Side-chain swaps in an antibody Fv against a Tateyamaria DUF309 protein

The target is a DUF309 domain-containing protein from Tateyamaria. Its site is mostly helical, with adjoining loops, and mixes charged side chains with small nonpolar patches. All structures and binding outcomes described here come from computation, not from experiment.

Target sequence: MTEVDMQKSHAWRAGMLYRQEGFFWECHEVLEPLWLVAPPGTLRSFLQANIQMANALLKLKMGRPNAAMRLCKIVDEHLDACAPRMVILGQSVQALRKEAIALAQILQESQ

Starting Fv: VH: EVQLVESGGGLVKPGGSLKLSCTASGFTFSRVGMSWVRQTPEKRLEWVAFITFDGSGTYYPDTVKGRFTISRDNAENTLYLQMSSLKSEDTAIYYCARIGHGFLGYWGLGTTLTVSS VL: DIQMTQSPSSLSASLGGRVTITCKASQDVKEELAWYQHKPGKGPRLLIHYAKYLIPGIPSRFSGSGSGRDYSFSISNLEPEDVATYYCLQAYSGISFGAGTKLELK

Predicted complex (target, then binder):
Amino acid sequence: MTEVDMQKSHAWRAGMLYRQEGFFWECHEVLEPLWLVAPPGTLRSFLQANIQMANALLKLKMGRPNAAMRLCKIVDEHLDACAPRMVILGQSVQALRKEAIALAQILQESQ
Amino acid sequence: EVQLVESGGGLVKPGGSLKLSCTASGFTFSRVGMSWVRQTPEKRLEWVAFITFDGSGTYYPDTVKGRFTISRDNAENTLYLQMSSLKSEDTAIYYCARIGHGFLGYWGLGTTLTVSS
Amino acid sequence: DIQMTQSPSSLSASLGGRVTITCKASQDVKEELAWYQHKPGKGPRLLIHYAKYLIPGIPSRFSGSGSGRDYSFSISNLEPEDVATYYCLQAYSGISFGAGTKLELK
């Protein structure tokens, strides 16, 4: 499955809509099959970053801010494997990273 | 925990060649991009090369393009910089650096190249 | 190429004080801007990424701000360990560093 095919897939489109609408568990569920078939490297790491961002937002919704903060740091790490790509699956790599680091900063400050 | 150890620096005459090495440990080398950055005698930092995690992409500024080649051996956790047609302005401390936090997040201690007659 | 103009080139300040260093880019770098600390015999240490966010483990007395072409970096409550040279770096288009600022204590 190519990146172009994956970007057009129902699973990817549904995952992005689920995250936008706050359905973080469902986001994880639809992205996981894509992650399983992605070749090792940039694309798989980007899918892992998206899955872990959904998991971080889920943990926050469940009242688990320390787990959410740890997961945001994991998102940052997976995105390092994506350099120098700026856009993957139609999504900005740096926008996702900024979302994760901004959330982690907020959670760190509320200790 | 991340360690980067450069080697291979030395004294070379103008027009000469030299190959630098950087051995990596404390992380999965094959999953991250790597870079070489140099510090001139004037203490300026200059980026000289970047390579993607799998070696499929290499990038250089115009100042070294065509003279320097970055490469990696993921089986040996080693990054290389092959330098040729060396000039006096290539005299510098050369640092191996790893992508981290979207920038050059982890650096070695450097190895010194001197280009002099 | 994007030119980074860093000021001042050197400064001297007292323990417990505050210093501010600036970098101006030749074009908008979209907050793709980092700050580094460099001590002799060591590699540079990343302190701040994306203009204002501290790297985990970096003390909160380090701070950054700015947008567009204009960026600032400050150290409050100066300690002896802060004696170093500081650099900005942009990674929006290629990689360019500021010329550095050498910080000394009185």
């Amino acid at each position: 499955m190519t990146e172009v095919d994956m970007q057009k897939s129902h699973a990817w489109r549904a995952g992005m809509l689920y995250r936008q609408e706050g359905f973080f568990w469902e986001c994880h569920e639809v992205l996981e099959p894509l992650w399983l078939v992605a070749p090792p490297g940039t694309l798989r790491s980007f899918l892992q970053a998206n899955i872990q961002m959904a998991n971080a937002l889920l943990k926050l919704k469940m009242g688990r801010p320390n787990a959410a903060m740890r997961l945001c740091k994991i998102v940052d790490e997976h995105l390092d494997a994506c350099a120098p790509r700026m856009v993957i699956l139609g999504q900005s790599v740096q926008a996702l990273r900024k979302e994760a680091i901004a959330l982690a900063q907020i959670l760190q400050e509320s200790q | 925990e991340v360690q980067l150890v450069e080697s291979g620096g030395g004294l070379v005459k103008p027009g000469g060649s030299l190959k630098l090495s950087c051995t990596a440990s404390g992380f999965t080398f094959s999953r991250v991009g790597m870079s070489w950055v140099r510090q001139t005698p004037e203490k300026r930092l200059e980026w000289v090369a970047f390579i993607t995690f799998d070696g499929s992409g290499t990038y250089y500024p115009d100042t070294v393009k065509g003279r320097f080649t970055i490469s990696r051996d993921n089986a040996e956790n080693t990054l290389y910089l092959q330098m040729s047609s060396l000039k006096s302005e290539d005299t510098a401390i050369y640092y191996c650096a790893r992508i981290g936090h979207g920038f050059l997040g982890y650096w070695g201690l450097g190895t010194t190249l001197t280009v002099s007659s | 190429d994007i030119q980074m103009t860093q000021s001042p080139s050197s400064l001297s300040a007292s323990l417990g004080g505050r210093v501010t260093i600036t970098c101006k880019a030749s074009q908008d770098v979209k907050e793709e801007l980092a700050w580094y600390q460099h001590k002799p015999g060591k590699g540079p240490r990343l302190l701040i990424h994306y203009a204002k966010y501290l790297i985990p483990g970096i003390p909160s007395r380090f701070s950054g701000s700015g947008s567009g072409r204009d960026y600032s970096f400050s150290i409050s409550n100066l300690e002896p360990e802060d004696v170093a040279t500081y650099y900005c770096l942009q990674a929006y288009s290629g990689i360019s560093f500021g010329a550095g600022t050498k910080l000394e204590l009185k």

Numbering runs sequentially along each chain, not by an antibody scheme. Binder residues are marked VH or VL, and unmarked residues belong to the target. At the outset, VH faces Gly41, Asp76, Asp80, Ala83 and Pro84, while VL lies along the helix from Gln94 to Gln105. Each mutant is compared with the reference, the best design so far, which is initially the starting Fv.

The first mutant changes VH histidine 101 to tyrosine and VL tyrosine 53 to leucine, and computed binding goes down sharply. In the reference, VH His101 in CDR-H3 hydrogen bonds to Asp76 and makes a backbone hydrogen bond with Asp80, while VL Tyr53 in CDR-L2 covers Ile101, Ala102 and Gln105. The mutant cannot be placed reliably on the target, so its contacts are unknown and neither swap can be singled out.

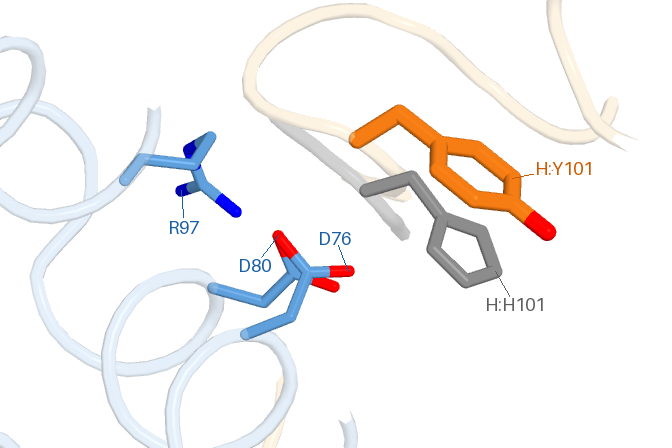
VH histidine 101 to tyrosine beside Asp76, Asp80 and Arg97, with the old side chain gray, the new one orange and target residues blue. Only one of the repeated predictions is pictured each time, with dashes for its possible hydrogen bonds; the text follows the consensus of the predictions, so the two can differ.

Swapping VH phenylalanine 53 to leucine is expected to enhance affinity. In CDR-H2, the phenylalanine rests against Gly41, whereas the leucine meets Ala81. A smaller, branched side chain probably fits beside the alanine's methyl group better than a flat ring does. This mutant becomes the reference.

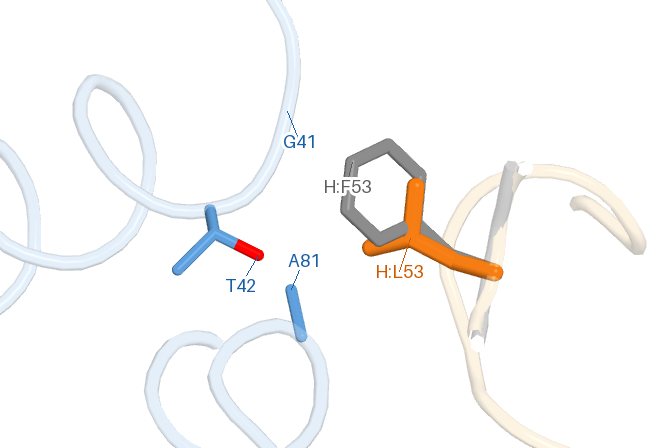
VH phenylalanine 53 to leucine, with Gly41, Thr42 and Ala81.

Returning VH leucine 53 to phenylalanine while changing VL lysine 52 to leucine sends computed binding far down. The restored ring trades Ala81 for Gly41, undoing the previous gain, and VL position 52 in CDR-L2 loses a glancing contact with Gln105. The reversal probably accounts for part of the loss, but so faint a VL contact explains little more. Neither swap is kept.

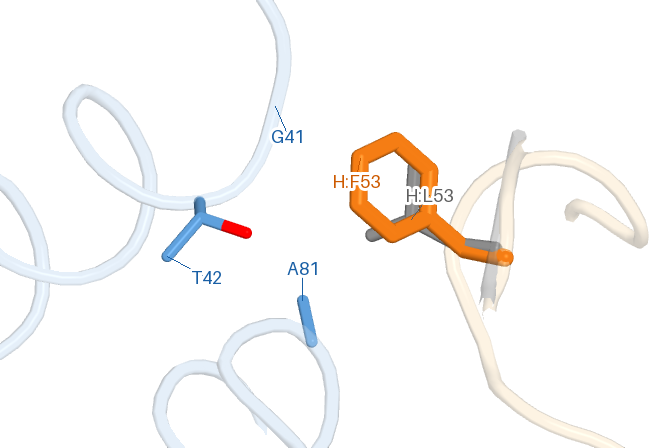
VH leucine 53 to phenylalanine, near Gly41, Thr42 and Ala81.

Pairing VH leucine 53 to phenylalanine with VH arginine 98 to leucine is expected to reduce affinity. VH position 53 again shifts from Ala81 to Gly41. In CDR-H3, VH Arg98 forms a salt bridge with Asp80, whereas the uncharged leucine finds no lasting contact. The reversal is already unfavorable by itself, so this pair does not reveal what the bridge is worth. The reference stands.

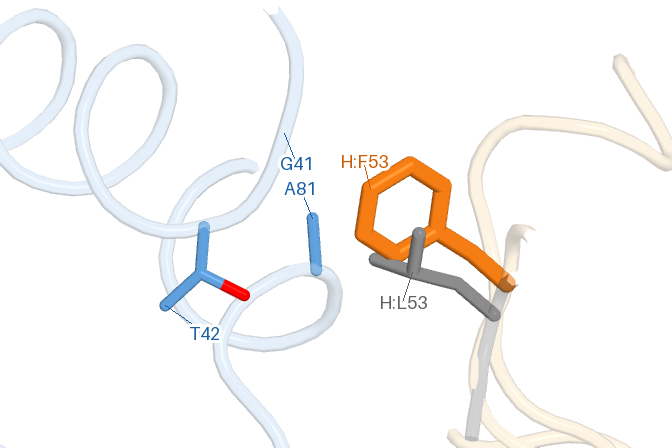
Gly41, Thr42 and Ala81 around the swap of VH leucine 53 to phenylalanine.

With VH threonine 52 to glycine and VL glutamate 31 to tyrosine, computed binding goes down steeply. In the reference, VH Thr52 leans on Pro84, and VL Glu31 in CDR-L1 pairs its charge with Lys98. Glycine removes a side chain and may loosen CDR-H2, while tyrosine removes the negative charge. Either could matter, but the mutant has no dependable modelled arrangement and is dropped.

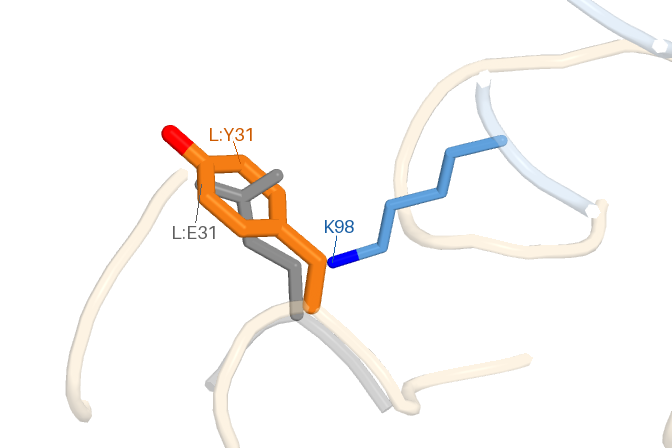
VL glutamate 31 to tyrosine, with Lys98.

Changing VH valine 32 to histidine and VL histidine 49 to arginine leaves computed binding about level. VH position 32 in CDR-H1 gives up a marginal contact with Asp80. In the framework, VL Arg49 keeps the histidine's contact with Ile101 and adds a salt bridge to Asp76, but it sits near the positive Arg97, and VH His101 loses its hydrogen bond to Asp76. Gains and costs may cancel, and the reference is unchanged.

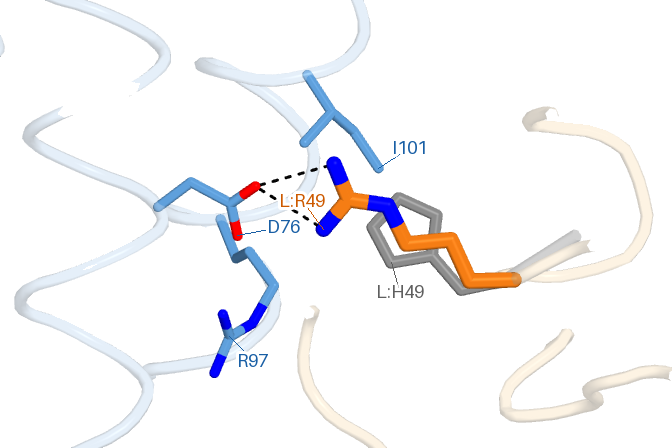
VL histidine 49 to arginine, among Asp76, Arg97 and Ile101.

For VL glutamate 32 to leucine together with VL lysine 52 to serine, computed binding goes up. VL Leu32 in CDR-L1 lies against Gln94 as the glutamate did, and VL Ser52 lacks the lysine's light touch on Gln105. Leucine may offer similar packing without the cost of partly burying a charge, though the two contributions cannot be separated. Both swaps enter the reference.

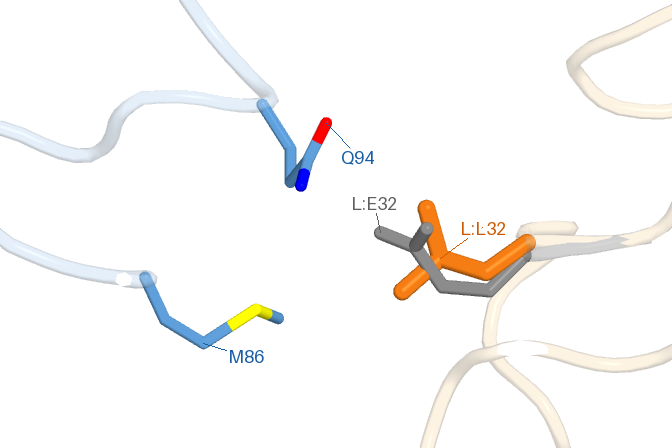
VL glutamate 32 to leucine, with Met86 and Gln94.

On its own, VL tyrosine 53 to histidine is expected to reduce affinity greatly. The tyrosine spans Ile101, Ala102 and Gln105. Histidine keeps Ile101 and hydrogen bonds to Gln105, but no longer covers Ala102. Elsewhere, VH Leu53 leaves Ala81, VH Arg98 loses its bridge to Asp80, and VL Tyr50 loses a hydrogen bond to Gln94. The larger ring seems to help seat the whole Fv, and it is retained.

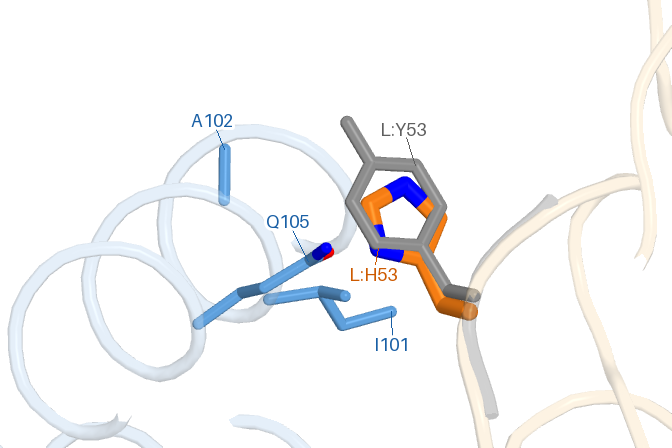
VL tyrosine 53 to histidine, alongside Ile101, Ala102 and Gln105.

When VH leucine 53 to tyrosine accompanies VL alanine 91 to lysine, computed binding goes down by a wide margin. VH Leu53 touches both Gly41 and Ala81 in the current reference, but tyrosine, like phenylalanine, meets only Gly41. This again suggests a poor fit for rings. VL position 91 in CDR-L3 has no stable target contact either way, so contacts cannot show the lysine's share. The pair is discarded.

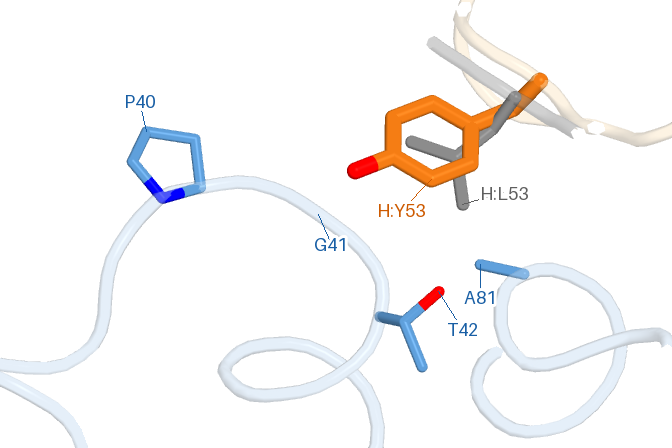
VH leucine 53 to tyrosine, with Pro40, Gly41, Thr42 and Ala81.

The single swap of VL tyrosine 50 to asparagine is expected to reduce affinity. This CDR-L2 tyrosine lies across Gln94, Arg97, Lys98 and Ile101, hydrogen bonding to Gln94 and Arg97. Asparagine keeps only the Gln94 bond and the Ile101 contact, presumably being too short to cover the same stretch of helix. VH Leu53 also parts from Ala81, and VH Arg98 loses its Asp80 bridge. The tyrosine stays.

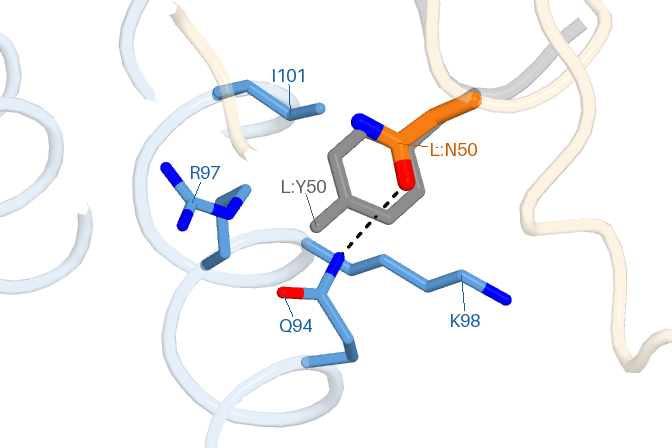
VL tyrosine 50 to asparagine, facing Gln94, Arg97, Lys98 and Ile101.

Combining VL glutamate 31 to aspartate with VL isoleucine 95 to tyrosine makes computed binding go up. The shorter acid preserves the salt bridge with Lys98, and VL position 95 in CDR-L3 has no persistent target contact before or after. The contacts therefore do not explain the gain, which could come from either swap. Both are carried forward.

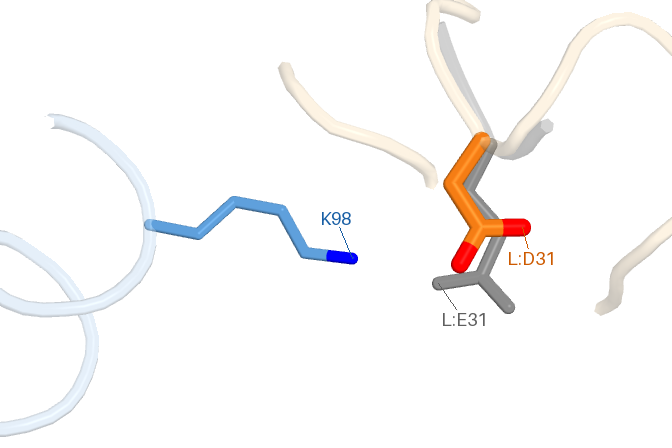
VL glutamate 31 to aspartate, beside Lys98.

A mutant with VL leucine 32 to tyrosine and VL serine 52 to tyrosine is expected to reduce affinity substantially. VL Tyr32 touches Met86 and Gln94, just as the leucine now does, and VL position 52 still does not engage the target. Added bulk may be the difficulty, but the unchanged partners give no clear cause. The reference holds.

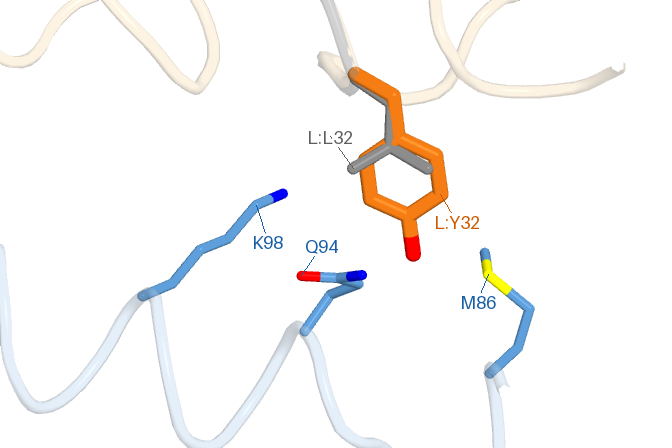
VL leucine 32 to tyrosine, with Met86, Gln94 and Lys98.

Swapping VH glycine 102 to tyrosine along with VL leucine 32 to tyrosine drives computed binding far down. In the reference, VH Gly102 makes a backbone hydrogen bond with Asp80, and VL Leu32 sits against Met86 and Gln94. A large ring could obstruct the close approach of CDR-H3, but no trustworthy complex emerges, and VL Tyr32 also appears in the preceding loss. Neither swap is adopted.

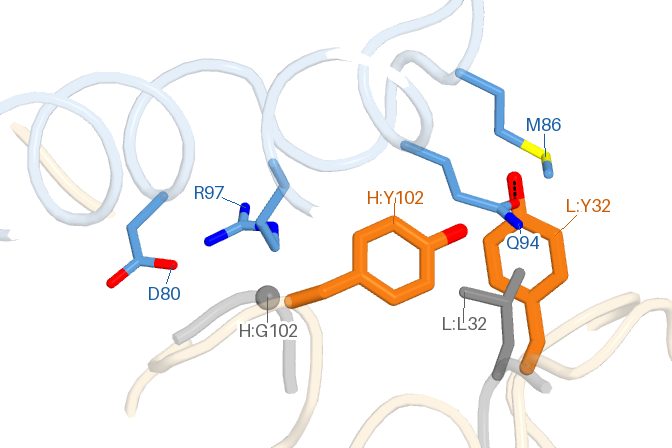
VH glycine 102 to tyrosine and VL leucine 32 to tyrosine, with Asp80, Met86, Gln94 and Arg97.

After VH arginine 31 to lysine and VL aspartate 31 to alanine, computed binding goes down heavily. The VH swap in CDR-H1 conserves both the charge and a faint contact with Ala81. VL Ala31 cannot form the salt bridge and only grazes Lys98, making it the likelier cause, although it is not tested alone. A new contact between VL Tyr92 and Met86 does not compensate, and the mutant is set aside.

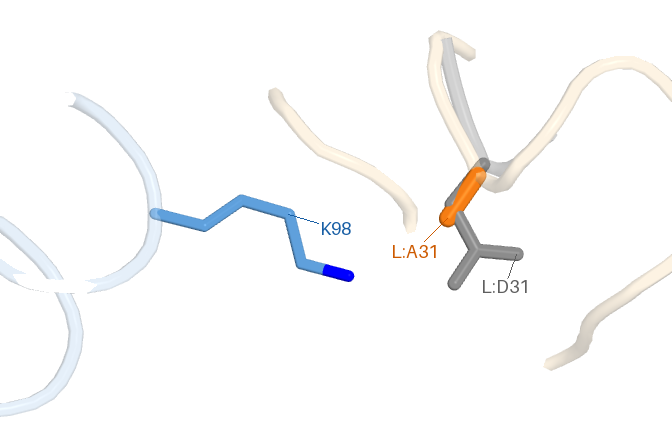
VL aspartate 31 to alanine, next to Lys98.

Changing only VH arginine 98 to phenylalanine is expected to reduce affinity severely. The salt bridge with Asp80 disappears, the ring finds no steady partner, and VH Leu53 loses touch with Gly41. This suggests that a positive charge facing Asp80 matters, though the ring's shape may add to the cost. The arginine remains.

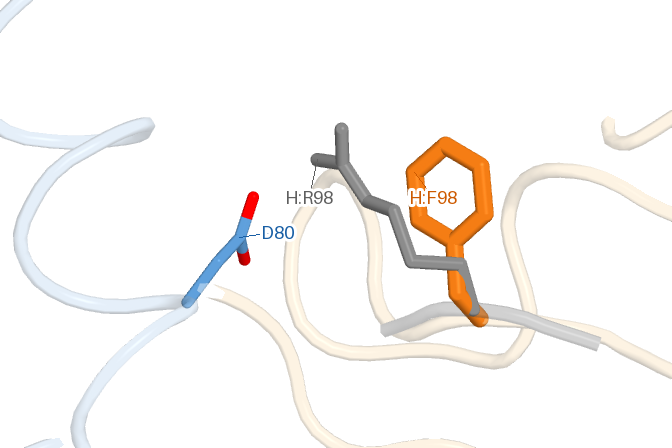
VH arginine 98 to phenylalanine, with Asp80.

The best design overall carries VH phenylalanine 53 to leucine and, in VL, glutamate 31 to aspartate, glutamate 32 to leucine, lysine 52 to serine and isoleucine 95 to tyrosine. Its computed binding is far above that of the starting Fv, and its interface is predicted with confidence.

Final Fv: VH: EVQLVESGGGLVKPGGSLKLSCTASGFTFSRVGMSWVRQTPEKRLEWVAFITLDGSGTYYPDTVKGRFTISRDNAENTLYLQMSSLKSEDTAIYYCARIGHGFLGYWGLGTTLTVSS VL: DIQMTQSPSSLSASLGGRVTITCKASQDVKDLLAWYQHKPGKGPRLLIHYASYLIPGIPSRFSGSGSGRDYSFSISNLEPEDVATYYCLQAYSGYSFGAGTKLELK

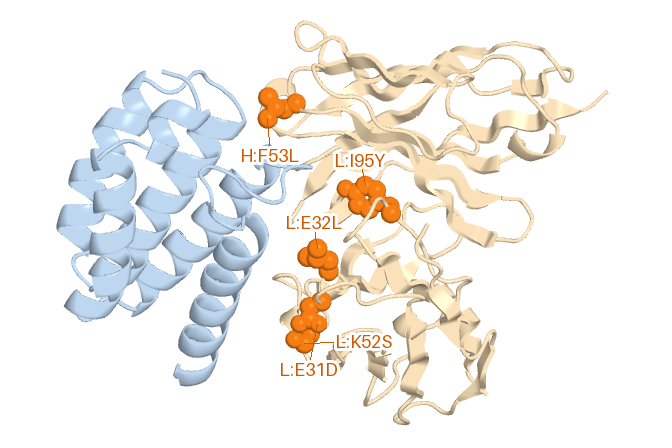
The whole final complex, with the target pale blue, the binder pale orange and side chains that differ from the start as orange spheres.

On the VH side, the predictions favor a CDR-H3 that complements the target's aspartates: VH Arg98 bridging to Asp80, VH His101 bonding to Asp76, and backbone hydrogen bonds linking VH His101 and VH Gly102 to Asp80. VH position 53 prefers leucine to an aromatic ring near Gly41 and Ala81. VH Phe50, VH Tyr59 and VH Ile99 supply nonpolar packing around Ala83 and Pro84, though they are never varied.

On the VL side, the predictions favor broad tyrosine rings at positions 50 and 53 along the target helix, with VL His49 against Ile101, an acid at VL 31 opposite Lys98, and leucine at VL 32 against Met86 and Gln94. The evidence for VL Asp31, VL Leu32, VL Ser52 and VL Tyr95 comes only from paired swaps. The clearest things to avoid are smaller polar replacements for the CDR-L2 tyrosines and phenylalanine at VH 53 or VH 98. Paired swaps also caution against removing the acid at VL 31 or placing tyrosine at VL 32, VH 101 or VH 102.